# A minibinder against a Pasteurellaceae TPM domain-containing protein

The target is a TPM domain-containing protein from Pasteurellaceae.

Target sequence: MQRIPFLTNKLPIDIHKIEQAIAELEQQTTAELRVVVERKAKGKGNAIMRANQLFDELNMRATSARNGVLIYLSFKPHHLAIVGDHAIHEKVGQVFWQSIYDQMKLACQQTHYTQAICHGIQQVSIQLAKHFPHQPGDINELDNEVVIK

Starting binder: MKELSVKEFFELFKKYKDINIQIFNFDGKVTFYAKIGKEEFFETLDYNDEEDRIIISLLFKALKGKKYQVIFVSEF

This is the structural model for those sequences.
């Protein structure tokens, strides 16, 4: 029977599954998606400020395409955020973000955190592959590591 | 931080081509945020209000060609 995960320095997520999902996305699009998971959120419970800070720290705006996506999850407090840059937002709109966000939130409320993150990656990947497809002969080196803070 | 009217936000978007713009979504509220140097400006609209949804749509149209991010956030 598993003890409380945070006492063992383990997070209740499968990092390898998440990194595999990101790697599959990278095969289909030139866009970047990053995942950040924090056991204890910084920023005094202001998830909006924290998501913006992380987007900056990861250089998500550095690409000229401006189509980056960040998924952020913290466990103390329980925060879920998704950030989309303007080029992807202009393609998908508010309803798309709201729909996948609500589905991810429901899965998190059921403690299915890996499933929530992977679902978000998969739904965003469909749109990124459609609107920003990987071109034959493109050479990209993308960072698909999950950031644990 | 200074709250602006919708009209004042349209004027900001016309006046400044290189402006830090972010759109926050929390609890059915949509906040348009702009930072120019050290000054911060905002306008918050209710996505559940029909008139505000029209205004939100118009503001996004005015953002075409601008750099911005959209953020969805909540507790779970």
């Amino acid at each position: 029977m598993q003890r409380i995960p945070f006492l063992t320095n383990k997070l209740p997520i499968d990092i390898h599954k998440i990194e595999q999902a990101i790697a599959e996305l990278e095969q289909q699009t030139t866009a970047e998606l990053r995942v950040v998971v924090e056991r204890k959120a910084k920023g005094k419970g202001n998830a909006i400020m924290r998501a913006n800070q992380l987007f900056d720290e990861l250089n998500m705006r550095a690409t000229s395409a401006r189509n980056g996506v960040l998924i952020y999850l913290s466990f103390k407090p329980h925060h879920l955020a998704i950030v989309g840059d303007h080029a992807i937002h202009e393609k998908v709109g508010q309803v798309f973000w709201q729909s996948i966000y609500d589905q991810m939130k429901l899965a998190c409320q059921q403690t299915h955190y890996t499933q929530a993150i992977c679902h978000g990656i998969q739904q965003v990947s469909i749109q990124l592959a459609k609107h920003f497809p990987h071109q034959p002969g493109d050479i990209n080196e993308l960072d698909n590591e999950v950031v644990i803070k | 931080m200074k709250e602006l009217s919708v009209k004042e936000f349209f004027e900001l978007f016309k006046k400044y081509k290189d402006i830090n713009i972010q759109i926050f979504n929390f609890d059915g509220k949509v906040t348009f945020y702009a930072k120019i140097g050290k000054e911060e400006f905002f306008e918050t609209l209710d996505y559940n209000d029909e008139e505000d949804r029209i205004i939100i749509s118009l503001l996004f149209k005015a953002l075409k060609g601008k750099k911005y991010q959209v953020i969805f956030v909540s507790e779970f």

All structures and binding outcomes here are computed, not measured.

## Strand 4 and its surroundings

The first mutant swaps L to P at position 63 and V to L at position 73, and scores far below the starting design. Binder L63, in helix 2, grazes target E90, while V73, in strand 4, rests against target A47, I48 and A81. The mutant cannot be placed reliably on the target. Proline may break the helix, or leucine may crowd the strand.

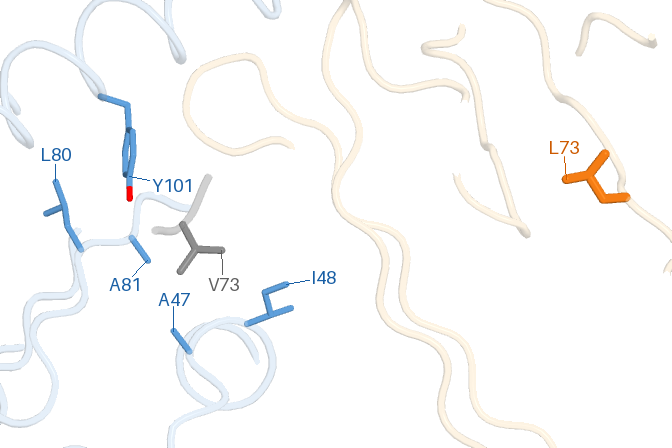
V to L at position 73, overlaid on the earlier pose, with the old side chain gray, the new one orange, and target residues including A47, I48 and A81 blue. Only one of the repeated predictions is pictured each time, with dashes for its possible hydrogen bonds; the text counts only contacts that most of the models share.

Swapping N to Q at position 25 and F to D at position 76 is predicted to impair binding severely. Originally, binder N25 hydrogen-bonds to target Q94, and the terminal F76 nestles among target L73, H78, H79, L80, C108 and Y113. No dependable complex emerges afterward, plausibly because this largely nonpolar pocket disfavors a carboxylate.

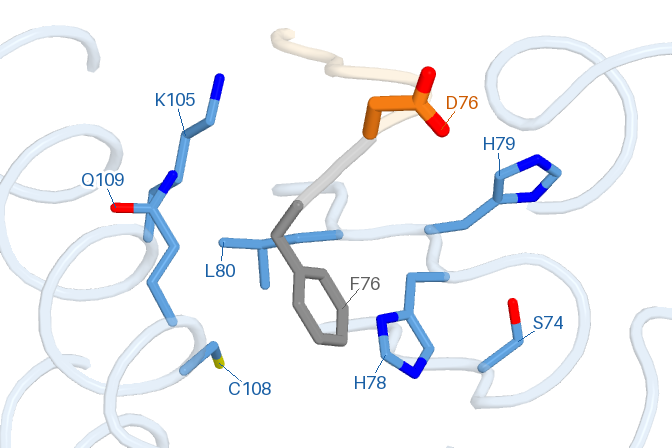
F to D at position 76, with target H78, H79, L80 and C108.

A single swap, N to H at position 25, scores above the start and becomes the running best. This strand 1 residue now lies against target Q94 instead of hydrogen-bonding to it. Binder F24 shifts from target I48 to N52, and binder Y68 gains contact with target E90, so the benefit may come from a broader resettling.

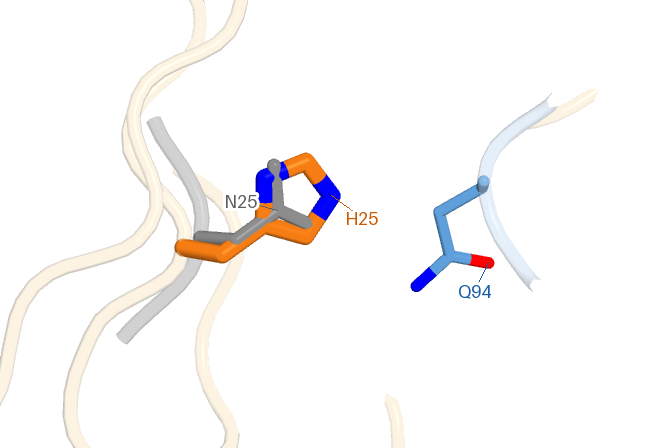
N to H at position 25, with target Q94.

With K to N at position 64 and Y to A at position 68, the design falls far below the running best. Neither residue at loop position 64 keeps a target contact. Binder Y68 pairs its backbone with target H86, leans on H86, H89 and E90, and hydrogen-bonds to E90. Alanine only brushes this surface, making it the likelier cause.

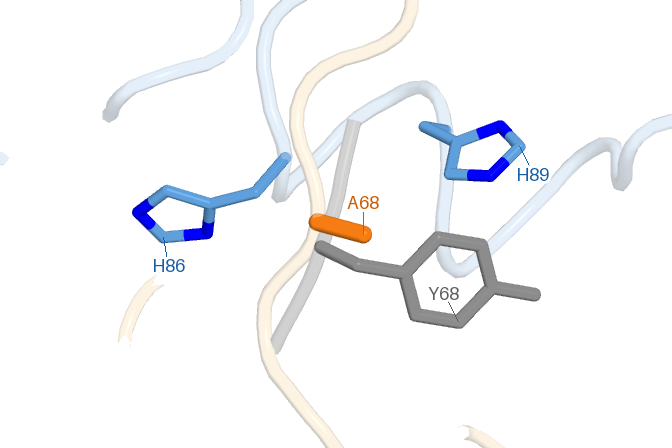
Y to A at position 68, with target H86 and H89 and the old binder overlaid on the new pose.

Combining N to R at position 20 with F to N at position 76 also scores far below the running best. Binder R20 gains a hydrogen bond to target N52 and a salt bridge to target D56, but approaches the target's positive R61. Binder N76 keeps the backbone bond to target H78 yet loses the ring's pocket contacts, suggesting that backbone pairing alone is insufficient here.

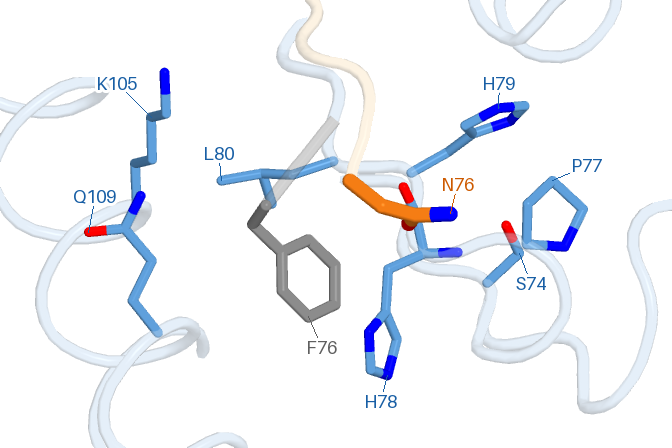
F to N at position 76, with target H78, H79 and L80.

## Around target N52 and R61

Changing Q to E at position 22 is predicted to impair binding greatly. On strand 1, glutamine's close contact with target N52 becomes a hydrogen bond. Binder F24 trades target M49 and N52 for I48, which binder F26 no longer reaches. The added charge may disturb how this strand sits against the target helix.

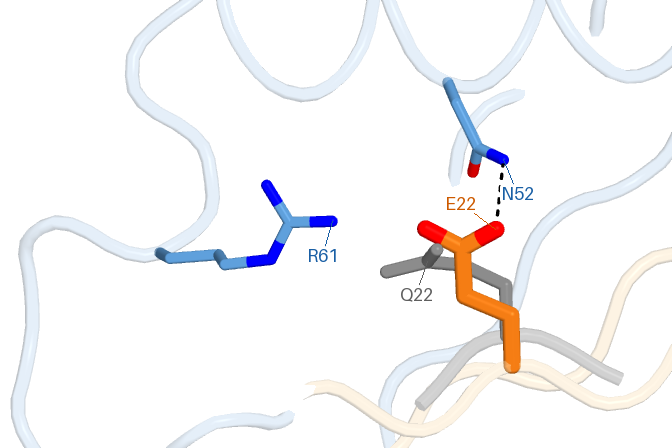
Q to E at position 22, with target N52 and R61.

The mutant with Q to E at position 69 and S to G at position 74 scores above the running best, and both swaps are carried forward alongside H25. Binder E69 gives up a hydrogen bond to target D85, now a nearby like charge, but forms salt bridges with target R61 and R66. Binder G74 retains backbone bonds to target L80 and Y101 while losing serine's bonds to target Y101 and K105. The salt bridges are the likelier benefit, though neither swap is tested alone.

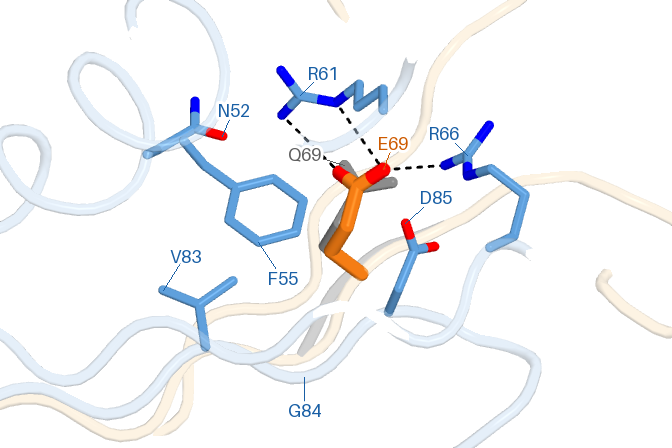
Q to E at position 69, with target F55, R61, R66 and D85.

## Contacts with target Q94 and H79

Swapping H to D at position 25 and E to K at position 75 puts the design far below the running best. Binder D25 hydrogen-bonds to target Q94 where histidine lay against it, and binder F24 and Y33 lose target M49. Position 75 touches target H79 with either charge, so suspicion falls on the aspartate.

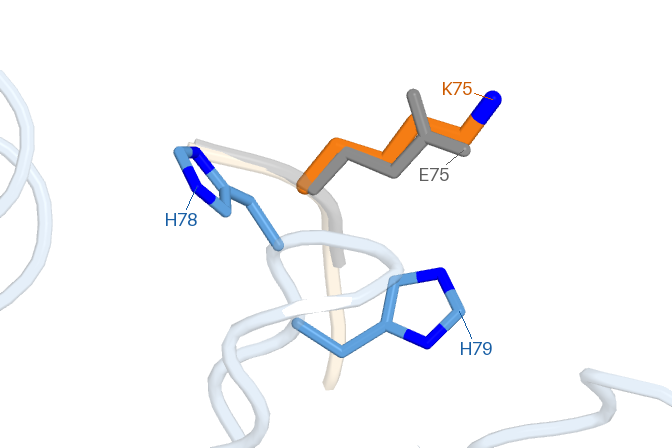
E to K at position 75, with target H78 and H79.

Pairing N to Y at position 20 with H to D at position 25 is likewise predicted to impair binding sharply. Binder Y20 reaches target N52, D25 again bonds to target Q94, and binder D27 gains a salt bridge to target K105. These polar gains apparently do not offset the losses, which include binder F24's contacts with target M49 and N52.

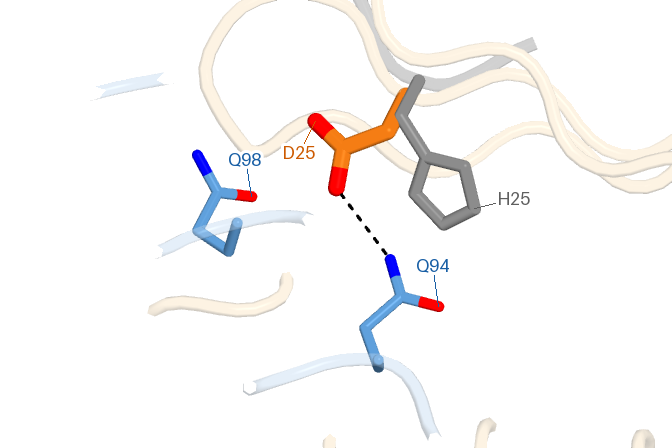
H to D at position 25, with target Q94 and Q98.

## Along strand 4

Together, H to Y at position 25 and K to Q at position 67 score about level with the running best, which is retained. Tyrosine lies against target Q94 as histidine does. Binder Q67 replaces a like-charge encounter with target R66 by a hydrogen bond, but the pair brings no evident gain.

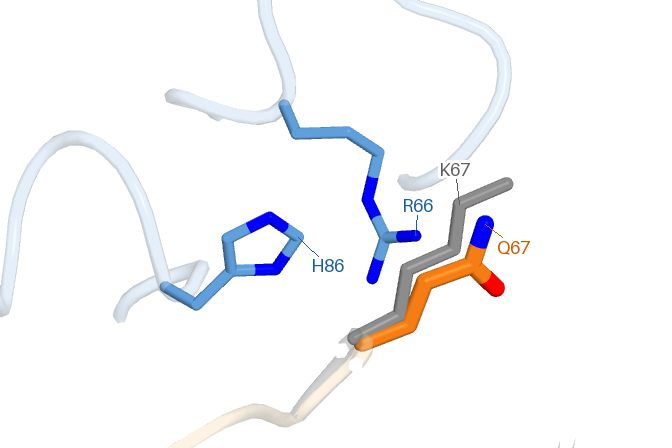
K to Q at position 67, with target R66 and H86.

Predicted binding hardly moves with Y to H at position 68 and F to W at position 72, and neither is kept. Binder H68 holds target H86 but loses H89 and E90. Binder W72 preserves phenylalanine's contacts with target Q94, W97, Q98 and Y101 and adds a hydrogen bond to Q98. Both rings may be tolerated, or their effects may cancel.

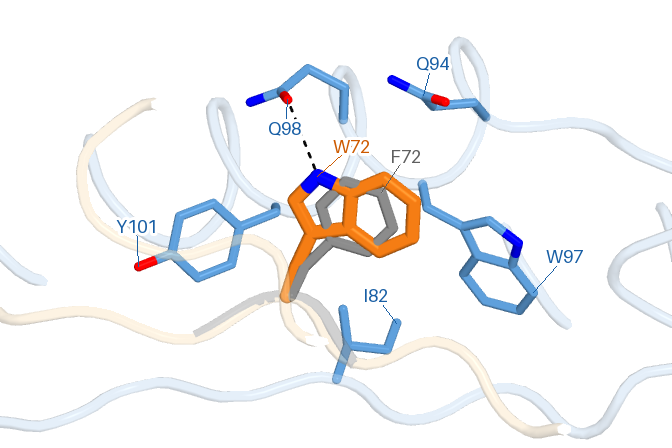
F to W at position 72, with target I82, Q94, W97, Q98 and Y101.

On its own, E to K at position 75 scores about the same as the running best and is not adopted. Either side chain touches target H79. This strengthens the inference that binder D25 caused the drop when the two appeared together.

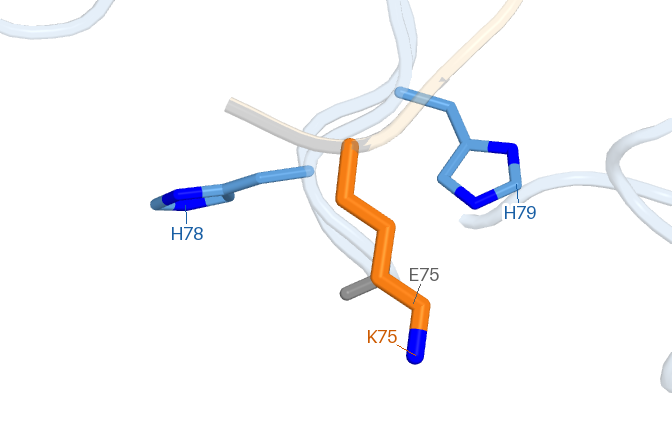
E to K at position 75, beside target H78 and H79.

Swaps of Y to H at position 47 and K to R at position 67 leave predicted binding essentially unchanged, so the running best stands. In its loop, binder H47 keeps the hydrogen bond to target Q94 without tyrosine's snug contact. Binder R67, like lysine, puts a positive charge beside target R66 and H86.

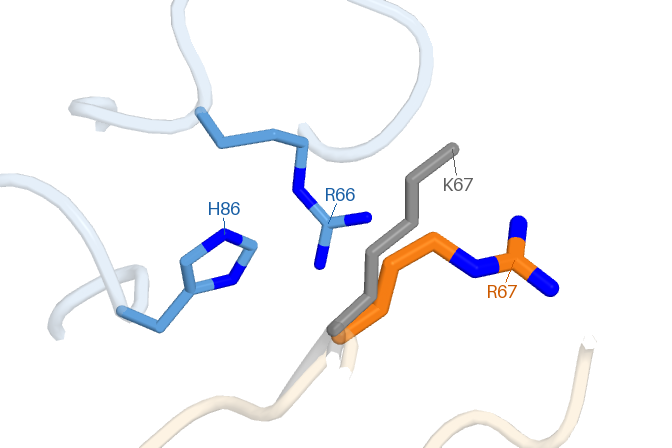
K to R at position 67, with target R66 and H86.

The mutant carrying K to Q at position 67 and Y to L at position 68 scores far below the running best. Binder Q67 again bonds to target R66. Binder L68 keeps its backbone pairing but loses the ring's contacts with target H86, H89 and E90. Since Q67 was tolerated earlier, leucine is the probable cause.

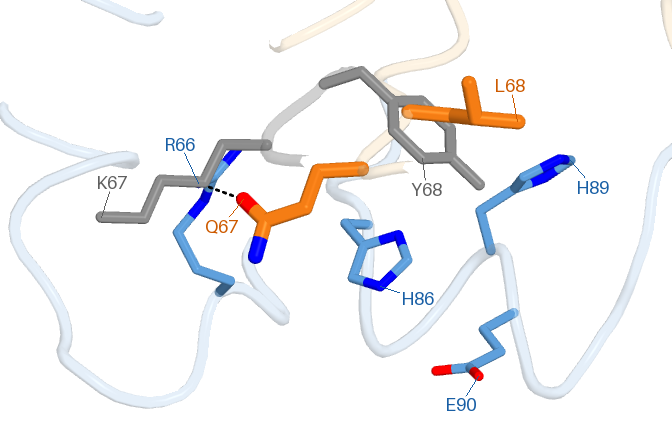
K to Q at position 67 and Y to L at position 68, with target R66, H86, H89 and E90.

## The target helix bearing I48, M49 and N52

Reverting H to N at position 25 while swapping F to V at position 26 roughly ties the running best, which stays. Binder N25 regains its hydrogen bond to target Q94, and V26 only skims target I48, where phenylalanine rested. Binder F24 loses target M49 and N52, so that loss is not always costly. The contacts do not explain why histidine's earlier advantage is absent.

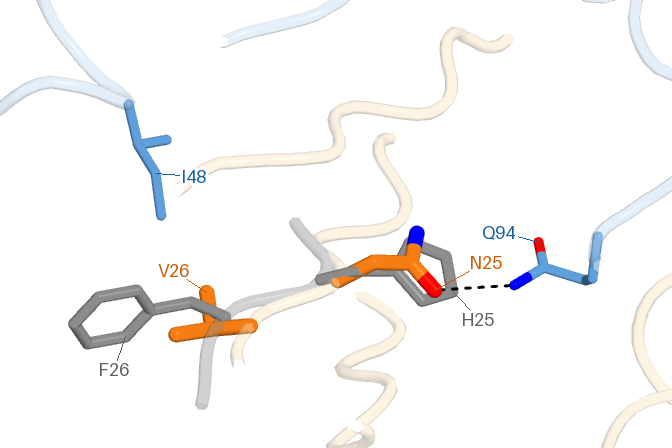
H to N at position 25 and F to V at position 26, with target I48 and Q94.

Introducing Y to H at position 68 and I to A at position 71 is predicted to impair binding. Binder H68 again loses target H89 and E90, while A71 keeps target V83 but no longer reaches N52. The shorter side chain at 71 may be responsible, or H68 may carry a cost that W72 previously masked.

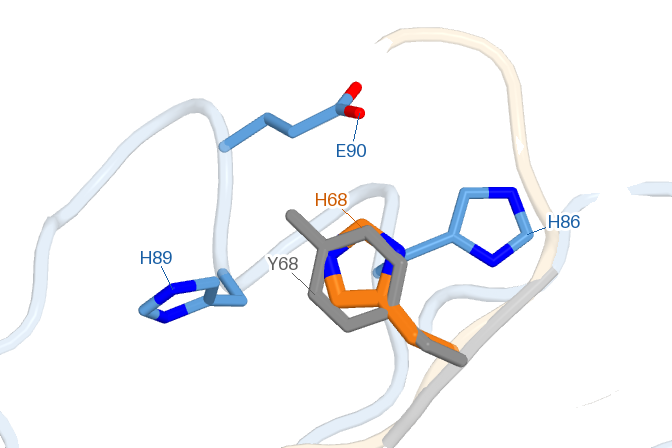
Y to H at position 68, with target H86, H89 and E90.

Alone, N to Y at position 20 scores below the running best. Asparagine has no lasting contact, whereas tyrosine hydrogen-bonds to target N52 and R61. Contacts of binder Q22 and F24 rearrange, perhaps to accommodate its bulk. The drop is smaller than with D25 present, again implicating that aspartate.

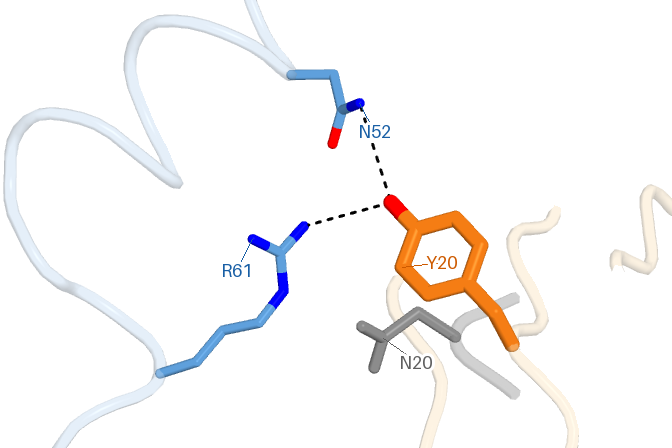
N to Y at position 20, with target N52 and R61.

With Q to K at position 22 and F to V at position 26, the design scores below the running best. Binder K22 stays against target N52, adding a hydrogen bond there and a salt bridge to target D56, but sits near target R61. Binder V26 still touches target I48. Repulsion from the arginine may contribute, as may lost contacts at binder Y33, Y47 and Y68.

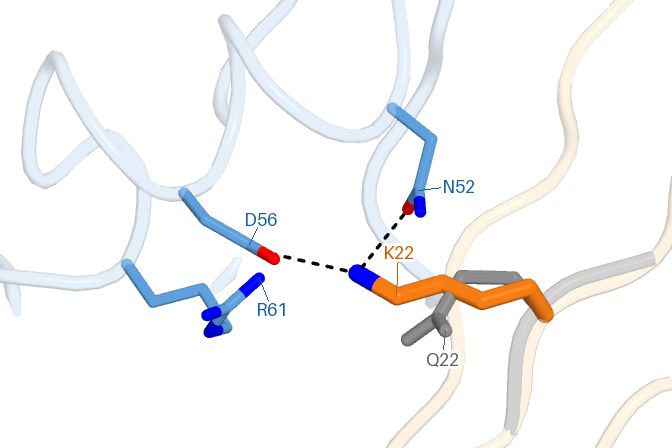
Q to K at position 22, with target N52, D56 and R61.

## The whole interface

The best design overall carries N to H at position 25, Q to E at position 69 and S to G at position 74. It scores far above the start, and its interface is confidently predicted.

Final binder: MKELSVKEFFELFKKYKDINIQIFHFDGKVTFYAKIGKEEFFETLDYNDEEDRIIISLLFKALKGKKYEVIFVGEF

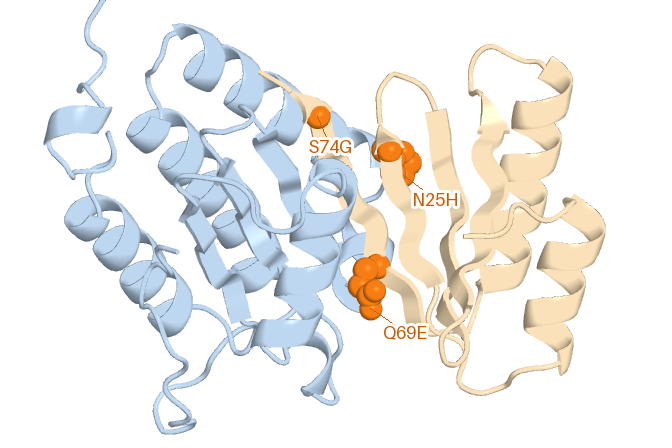
The final complex, with the target pale blue, the binder pale orange, and side chains that differ from the start as orange spheres.

The predictions favor a binder strand whose backbone at positions 68, 70, 72, 74 and 76 pairs with target H86, G84, I82, L80 and H78. Along it, they favor a ring at 68, an aromatic side chain at 72, and phenylalanine filling the pocket at 76. The best model also places glutamate at 69 by target R61 and R66, branched nonpolar residues at 70, 71 and 73, and glycine at 74. On strand 1, neutral glutamine is preferred at 22, and histidine suits 25, though its advantage depends on context. Positions 67 and 75 appear permissive.

The predictions disfavor acids at 22 and 25 and tyrosine at 20. On evidence from paired swaps only, they also disfavor lysine at 22, alanine or leucine at 68, small polar residues at 76, and proline at 63 combined with leucine at 73. An extra hydrogen bond or salt bridge does not by itself ensure better predicted binding to this target.